# Redesigning a nanobody against an Actinomycetota thioesterase-like protein

The target was a fluoroacetyl-CoA-specific thioesterase-like domain-containing protein from Actinomycetota, or possibly one domain of it: MSLEPGLQGSVSTVVVADNTALAQGTGPVRSLSTPAMVVLMEKAALRAIADHLPEDRATVGTHLDVSHLAPTRVGMTIKASATLTAVEGRRLLFEVSTEDEAGVVGRGTHERVVIVLEAFEHKLRNR

The starting binder was a nanobody of 126 residues: DVQLVESGGGLVQAGGSLRVSCAASGRTSSIEAMGWFRQAPGKEREFVAAINWKDGSTYYADSVKGRFTISRDSAKNTVYLQMNSLKPEDTAVYYCAADPYNMKIGGRPTGLFEYWGQGTQVTVSS

Backbone model:
Amino acid sequence: MSLEPGLQGSVSTVVVADNTALAQGTGPVRSLSTPAMVVLMEKAALRAIADHLPEDRATVGTHLDVSHLAPTRVGMTIKASATLTAVEGRRLLFEVSTEDEAGVVGRGTHERVVIVLEAFEHKLRNR
Amino acid sequence: DVQLVESGGGLVQAGGSLRVSCAASGRTSSIEAMGWFRQAPGKEREFVAAINWKDGSTYYADSVKGRFTISRDSAKNTVYLQMNSLKPEDTAVYYCAADPYNMKIGGRPTGLFEYWGQGTQVTVSS
Repeated sequence: MSLEPGLQGSVSTVVVADNTALAQGTGPVRSLSTPAMVVLMEKAALRAIADHLPEDRATVGTHLDVSHLAPTRVGMTIKASATLTAVEGRRLLFEVSTEDEAGVVGRGTHERVVIVLEAFEHKLRNR
Repeated sequence: DVQLVESGGGLVQAGGSLRVSCAASGRTSSIEAMGWFRQAPGKEREFVAAINWKDGSTYYADSVKGRFTISRDSAKNTVYLQMNSLKPEDTAVYYCAADPYNMKIGGRPTGLFEYWGQGTQVTVSS
């Protein structure tokens, strides 16, 4: 299998207190934090390509350009979606979005780079 | 695709013990973390305990530390929550959760689990 534009993935979760801005120290409110929304977007991107990488390959995130447009309260279900829109050598471009029961929560773009896992870990140890 | 089914809930008197179980089926080889959350009527769902599937390390909410023990049986793809010294405050629906990634940031789970069970009721009477 190969990486081609059009691959899609999604993940859903229930917002709990531990992933609020208040709990994570990113603001005074008890709603889904922006970092937690970004984690969900990255997980959706990983899901989109999960079955399209050899076992000795992985990806690392290299860029995020996203907007957090609405708050999601504790107890709501939130869904993140990602679509692979371009493949440029080892560079993968995604469109990402989130929505909850009330509508759109966030959207933007995300970039990942394909790595050979063993080689990357070797470089990391020698940094 | 992972399905989670909780069992073992019931009615127990304060001070008593109960064990709940969560069996995972489907694409279970992708699971790296499992945990338990609970939700009392009219309250928000809260973290209880989690276990790293690979190295067996565990995390507990302060309210249950020393009273609850999370464990696993990898042969059965099952996680357990042993609940001792139960209090009326422990009354809740207990939800199993699972995730394909396990991040140990300061030993604290993130709470962003992808798979959830339907829950099992635990009622502690005084």

Residues are numbered sequentially along each chain, without an antibody numbering scheme. The site on the target included a strand from Ser10 to Val14, the stretch from Val16 to Asn19, and a helix carrying nonpolar Ala36, Val39, Leu40 and Leu46 beside positively charged Lys43 and Arg47. The binder met it mainly through CDR3, its third antigen-binding loop, while its framework touched target Val16, Arg30 and Val74.

All structures and effects on binding described here were computed by a prediction model, and none was measured.

1. The first design changed tyrosine 101 to glutamine and glycine 111 to leucine, both in CDR3. Tyr101 had rested against target Leu46, and the backbone of Gly111 had hydrogen-bonded to target Asn19. Predicted binding was stronger, and this design became the incumbent, the best so far and the base for further changes. Gln101 lay against target Lys43 and hydrogen-bonded to its backbone and to Arg47, while Leu111 kept the Asn19 bond and covered target Asp18. The framework gained hydrogen bonds to target Ala17 and Asp18, although salt bridges from binder Arg27, Arg108 and Glu114 to target Asp51, Asp18 and Lys43, respectively, disappeared. A closer fit probably outweighed those losses, but neither change could be credited alone.

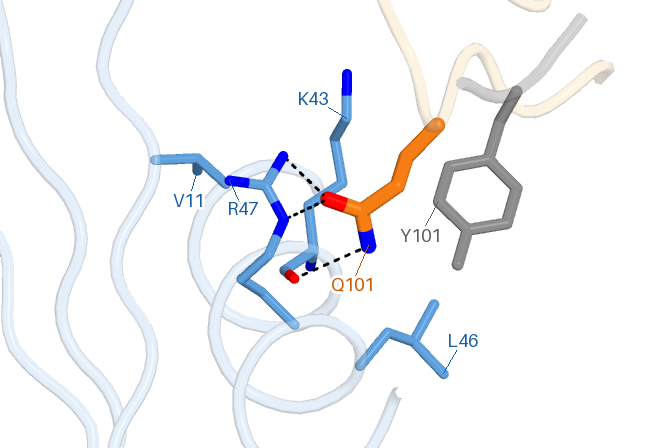
Tyrosine 101 to glutamine, with the old side chain gray, the new one orange, and target Val11, Lys43, Leu46 and Arg47 blue. These views use one predicted model apiece and draw its polar contacts as dashes; the discussion ignores those that don't recur across predictions.

2. Next came asparagine 52 to aspartate in CDR2 and methionine 103 to arginine in CDR3. Asn52 had made no lasting contact, whereas Met103 had touched target Lys43 and Leu46. The calculation favored the pair, and both were carried forward. Asp52 also lacked a stable contact, Arg103 retained only Lys43, and the backbone of binder Thr110 gained a hydrogen bond to target Asn19. These contacts did not clearly explain the gain.

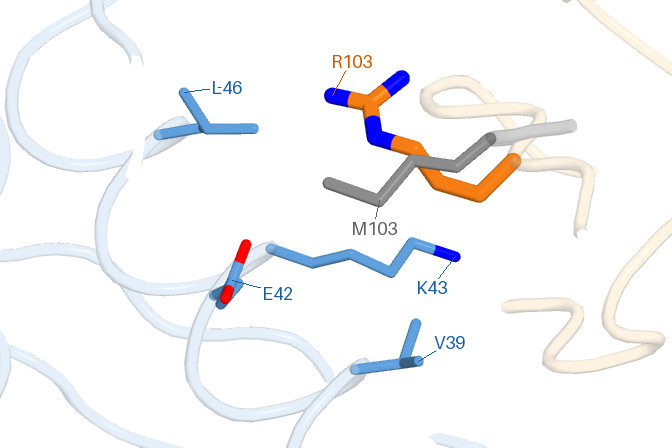
Methionine 103 to arginine, beside target Val39, Glu42, Lys43 and Leu46.

3. Changing leucine 112 to aspartate replaced a CDR3 side chain nestled among target Asn19, Ala36, Val39 and Leu40. The design was predicted to bind worse than the incumbent. Asp112 touched target Thr13 and Leu40 and formed a salt bridge with Lys43. That pairing probably did not repay the cost of losing nonpolar contact and drawing a carboxylate out of water.

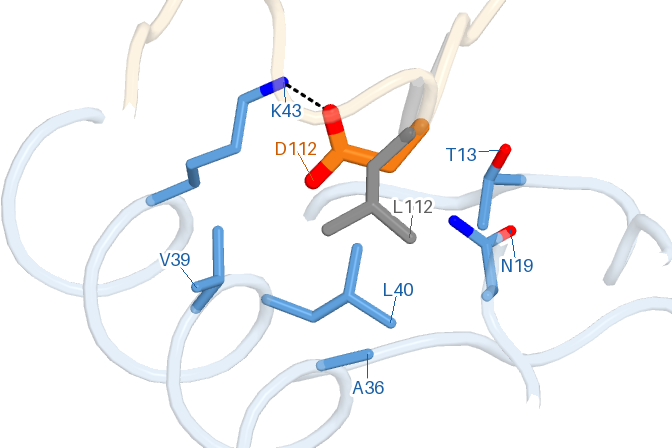
Leucine 112 to aspartate, among target Thr13, Val39, Leu40 and Lys43.

4. This design combined phenylalanine 113 to tyrosine with glutamate 114 to aspartate, near the end of CDR3. The Phe113 backbone had hydrogen-bonded to target Thr13, and Glu114 had formed a salt bridge with target Arg47. Predicted binding was far weaker. The model could not place the binder reliably. Aspartate may have been too short to reach Arg47, or the added hydroxyl may have fitted poorly.

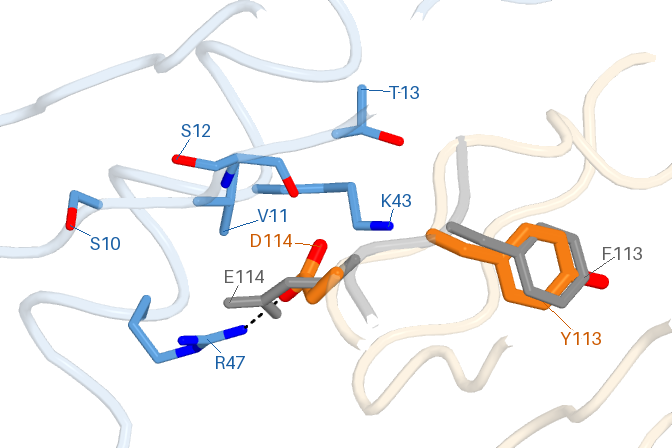
Phenylalanine 113 to tyrosine and glutamate 114 to aspartate, near target Val11, Thr13 and Arg47.

5. A single change, arginine 103 to leucine, altered a residue lying against target Lys43. It was predicted to boost binding, and this design became the incumbent. Leu103 kept that contact, and binder Thr110 now touched target Val39. Leucine likely suited the hydrocarbon stem of the lysine without bringing another positive charge near its tip.

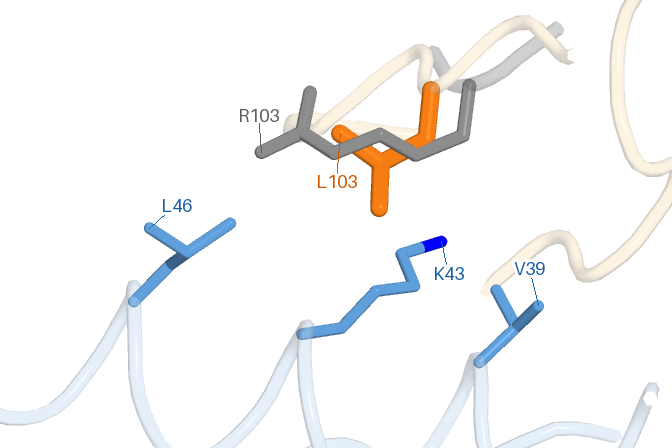
Arginine 103 to leucine, beside target Val39, Lys43 and Leu46.

6. Threonine 110 to leucine was paired with glutamate 114 to histidine. Thr110 had contacted target Asn19 and Val39, and Glu114 had paired with target Arg47. The calculation strongly disfavored the result. Leu110 kept Val39 but lost the backbone bond to Asn19, while His114 traded the salt bridge for contacts with target Val11 and Ser12. Hydrogen bonds from the framework to target Ala17 and Asp18, and from binder Gln101 to Arg47, also vanished. Either change could have loosened this network.

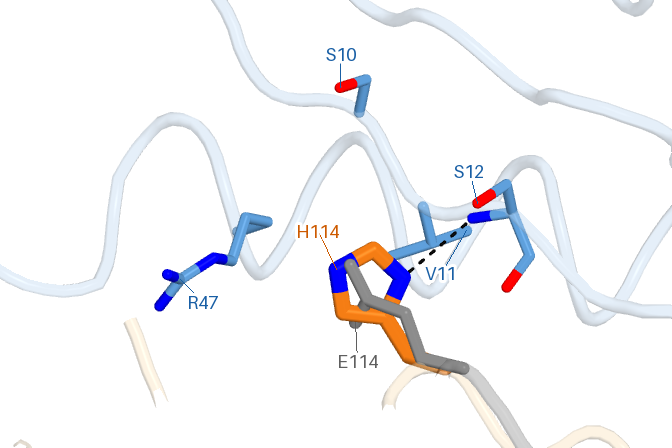
Glutamate 114 to histidine, near target Ser10, Val11, Ser12 and Arg47.

7. Glutamate 114 to glutamine, made alone, removed the charge facing target Arg47 while keeping nearly the same shape. This was predicted to diminish binding greatly. Gln114 only grazed target Val11 and Ser12, and binder Gln101 again lost its bond to Arg47. The negative charge therefore seemed important, perhaps also for holding Arg47 where Gln101 could reach it.

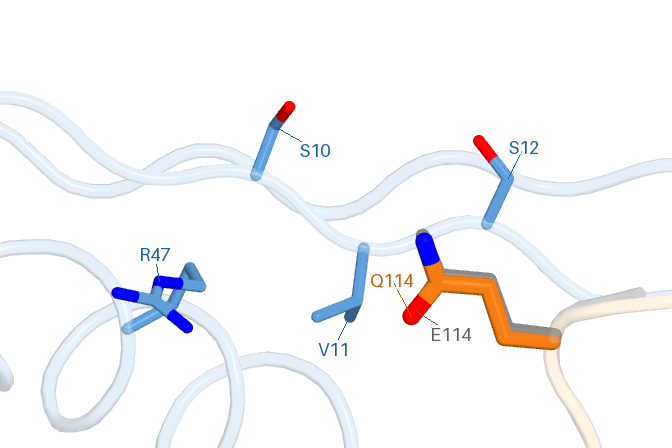
Glutamate 114 to glutamine, near target Val11, Ser12 and Arg47.

8. The next design changed aspartate 99 to asparagine and phenylalanine 113 to valine. Asp99, early in CDR3, had formed a salt bridge with target Lys43, and Phe113 had made its backbone bond to target Thr13. The design was predicted to bind far worse, and no dependable arrangement of the complex emerged. Loss of the charge, the aromatic ring or both could have been responsible.

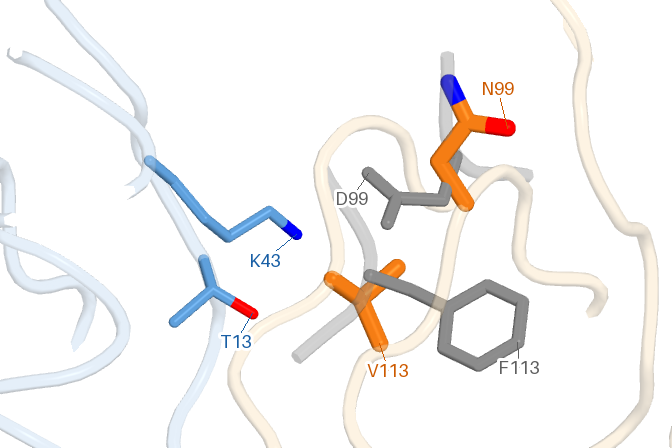
Aspartate 99 to asparagine and phenylalanine 113 to valine, overlaid on the earlier pose with target Thr13 and Lys43.

9. Aspartate 99 to leucine put a nonpolar side chain in place of the salt-bridge partner of target Lys43. Predicted binding was much weaker, and the binder's position became uncertain. The lysine's charged tip probably needed the carboxylate, though the aspartate may also have helped shape the loop.

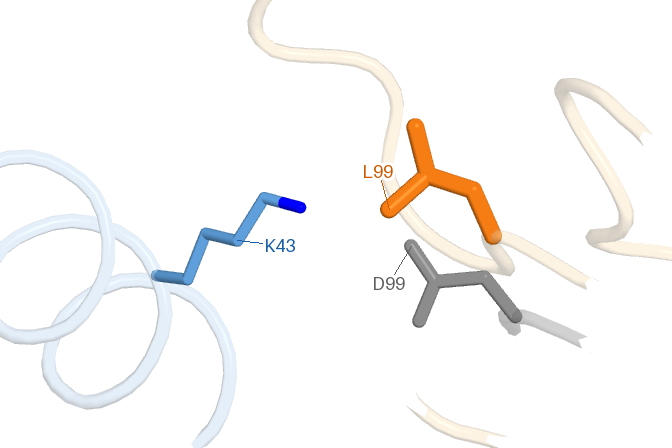
Aspartate 99 to leucine, beside target Lys43.

10. Phenylalanine 113 to arginine altered only the residue whose backbone bonded to target Thr13. It was heavily disfavored by the calculation, which found no convincing placement. A backbone bond alone did not explain this, since arginine could make one too. The ring may instead have supported the conformation of CDR3.

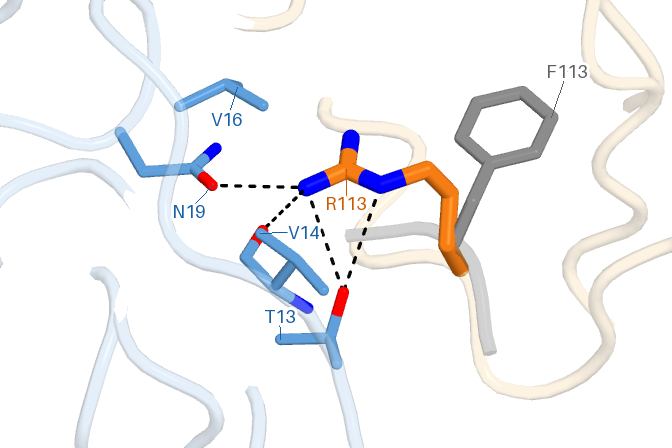
Phenylalanine 113 to arginine, near target Thr13, Val14, Val16 and Asn19.

11. Leucine 112 to glycine removed the side chain that lay against target Asn19, Val39 and Leu40. The design was predicted to bind much worse. Gly112 kept the backbone hydrogen bond to target Lys43 but none of the packing, and a new contact between binder Phe47 and target Asp18 did not compensate. An uncovered nonpolar patch and a floppier loop were both plausible causes.

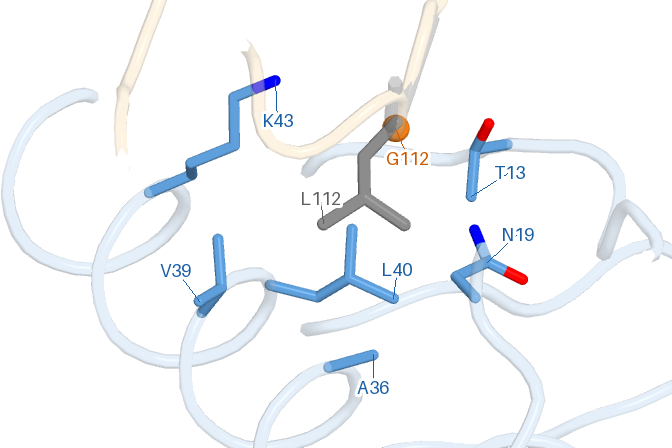
Leucine 112 to glycine, among target Asn19, Val39, Leu40 and Lys43.

12. Leucine 103 to aspartate placed a negative charge where leucine had leaned on target Lys43. The change was predicted to diminish binding sharply. Asp103 did form a salt bridge with Lys43, but the backbone of binder Gln101 lost its hydrogen bond to that lysine. With binder Asp99 already paired there, another carboxylate may have added little while disturbing the existing arrangement.

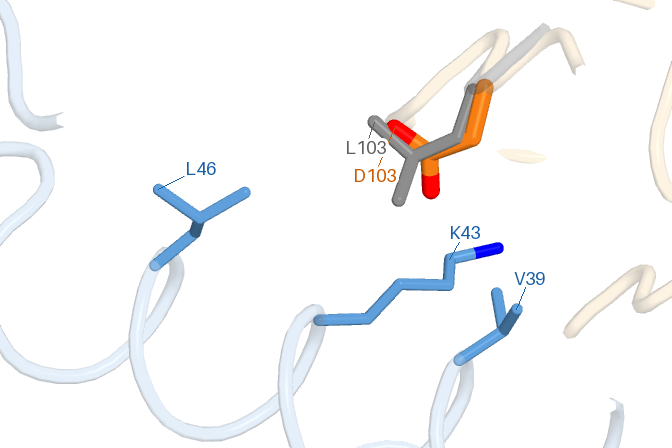
Leucine 103 to aspartate, beside target Val39, Lys43 and Leu46.

13. Leucine 112 to phenylalanine enlarged the nonpolar group facing target Asn19, Val39 and Leu40. Predicted binding was far weaker than the incumbent's. The model gave no trustworthy complex to inspect, but a rigid, flat ring probably could not fit the space that suited a branched leucine.

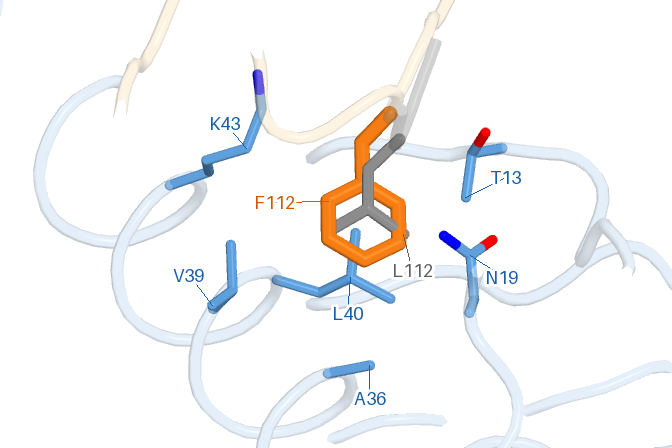
Leucine 112 to phenylalanine, among target Asn19, Ala36, Val39 and Leu40.

14. Leucine 112 to tyrosine came with glutamate 114 to tryptophan, replacing the residues that had covered the target's Val39 and Leu40 patch and paired with its Arg47. The calculation strongly disfavored this design. The binder adopted a different pose, with Tyr112 on target Val39 and Trp114 against target Thr13, Asn19, Leu32, Ala36 and Leu40. Tryptophan thus took over part of the leucine's old site, but its extensive contacts apparently could not replace the original arrangement.

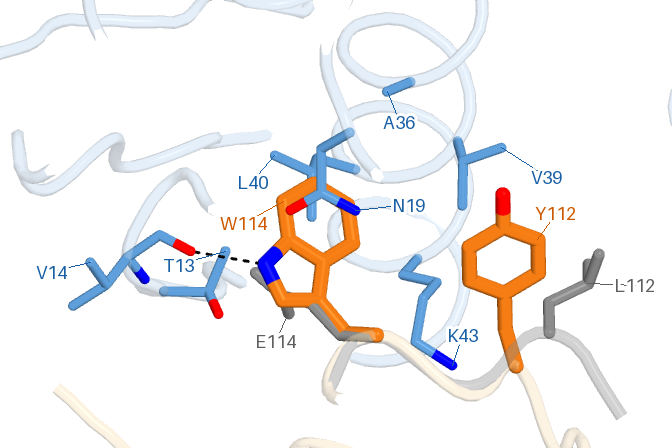
Leucine 112 to tyrosine and glutamate 114 to tryptophan, with the old binder overlaid on the new pose near target Thr13, Asn19, Val39 and Leu40.

15. Another design joined aspartate 99 to proline with threonine 110 to lysine. Asp99 had paired with target Lys43, and Thr110 had touched target Asn19 and Val39. It was predicted to bind far worse, with no well-defined docking position. Proline removed a negative charge and constrained the backbone, while lysine added positive charge near a basic part of the target, so either could have done the damage.

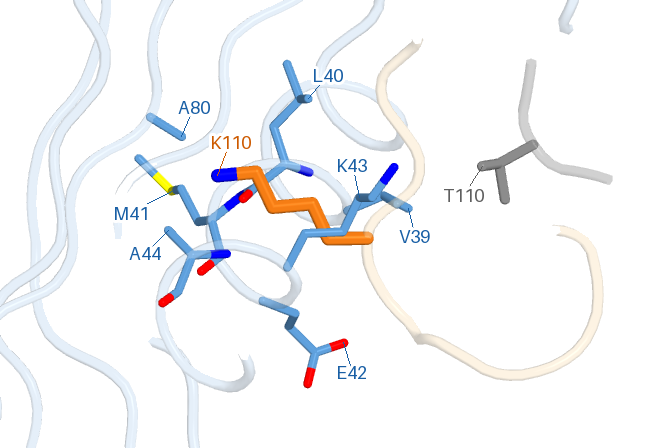
Threonine 110 to lysine, overlaid on the earlier pose near target Val39, Leu40, Glu42 and Lys43.

16. Leucine 112 to tyrosine was then made alone, at the position contacting target Asn19, Val39 and Leu40. Predicted binding was much weaker, and the binder could not be placed with confidence. Tyrosine was therefore poorly tolerated even with binder Glu114 intact. Together with the phenylalanine result, this suggested too little room for an aromatic ring.

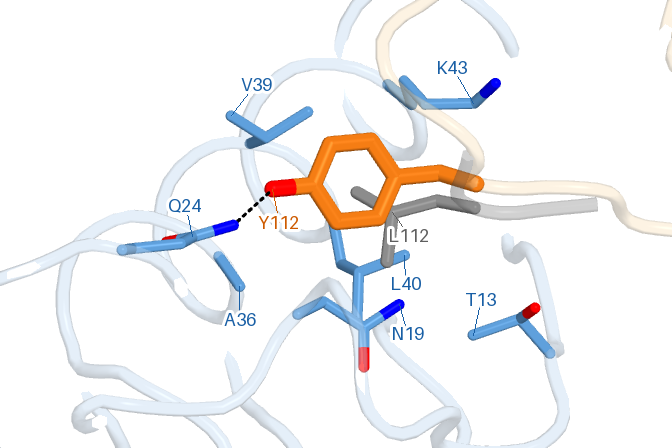
Leucine 112 to tyrosine, among target Asn19, Gln24, Val39 and Leu40.

17. Glutamine 101 to leucine was combined with isoleucine 105 to valine in CDR3. Gln101 had hydrogen-bonded with target Lys43 and Arg47, whereas Ile105 had only brushed target Val39. The pair was predicted to diminish binding greatly. Leu101 rested on target Lys43 and Leu46 without those hydrogen bonds, and Val105 had no persistent contact. The lost bonds were the likelier cause, although a role for Ile105 within the loop could not be excluded.

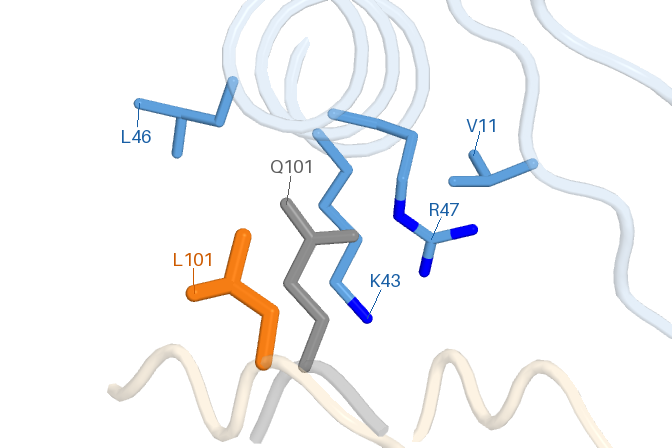
Glutamine 101 to leucine, near target Val11, Lys43, Leu46 and Arg47.

The best design overall was design 5: DVQLVESGGGLVQAGGSLRVSCAASGRTSSIEAMGWFRQAPGKEREFVAAIDWKDGSTYYADSVKGRFTISRDSAKNTVYLQMNSLKPEDTAVYYCAADPQNLKIGGRPTLLFEYWGQGTQVTVSS

It carried asparagine 52 to aspartate, tyrosine 101 to glutamine, methionine 103 to leucine and glycine 111 to leucine. Its predicted binding was far stronger than that of the starting nanobody, and its interface was modelled with confidence.

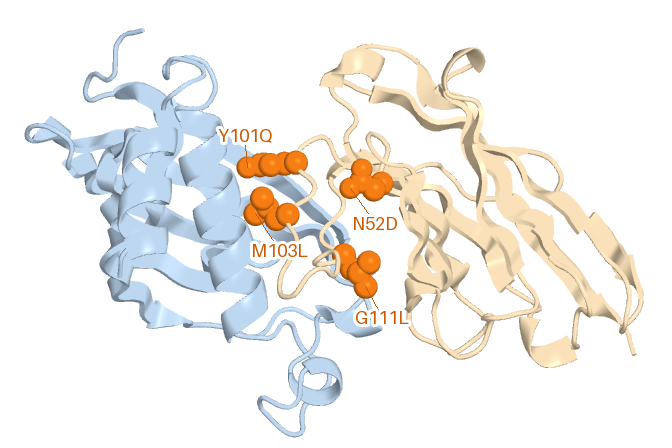
The final complex, with the target pale blue, the binder pale orange and side chains that differ from the start as orange spheres.

The predictions favored a binder that met the target's positive charges at specific positions, with Asp99 facing target Lys43 and Glu114 facing target Arg47. Around them, the best design had a hydrogen-bonding glutamine at 101 and an uncharged leucine at 103. Position 112 called for a medium-sized aliphatic side chain over target Val39 and Leu40, where leucine outperformed every alternative tried, and position 113 was best left as phenylalanine. Backbone bonds from binder Thr110 and Leu111 to target Asn19 extended the interface, as did framework residues Phe37, Glu44, Arg45, Phe47 and Trp116, which were never varied. The separate contributions of binder Asp52, Gln101 and Leu111 remained unresolved.

The predictions argued against removing the charge at binder positions 99 or 114, putting glycine or an aromatic ring at 112, or replacing the ring at 113. They also disfavored extra aspartates at 103 and 112, each of which made a new salt bridge to target Lys43 and still weakened predicted binding.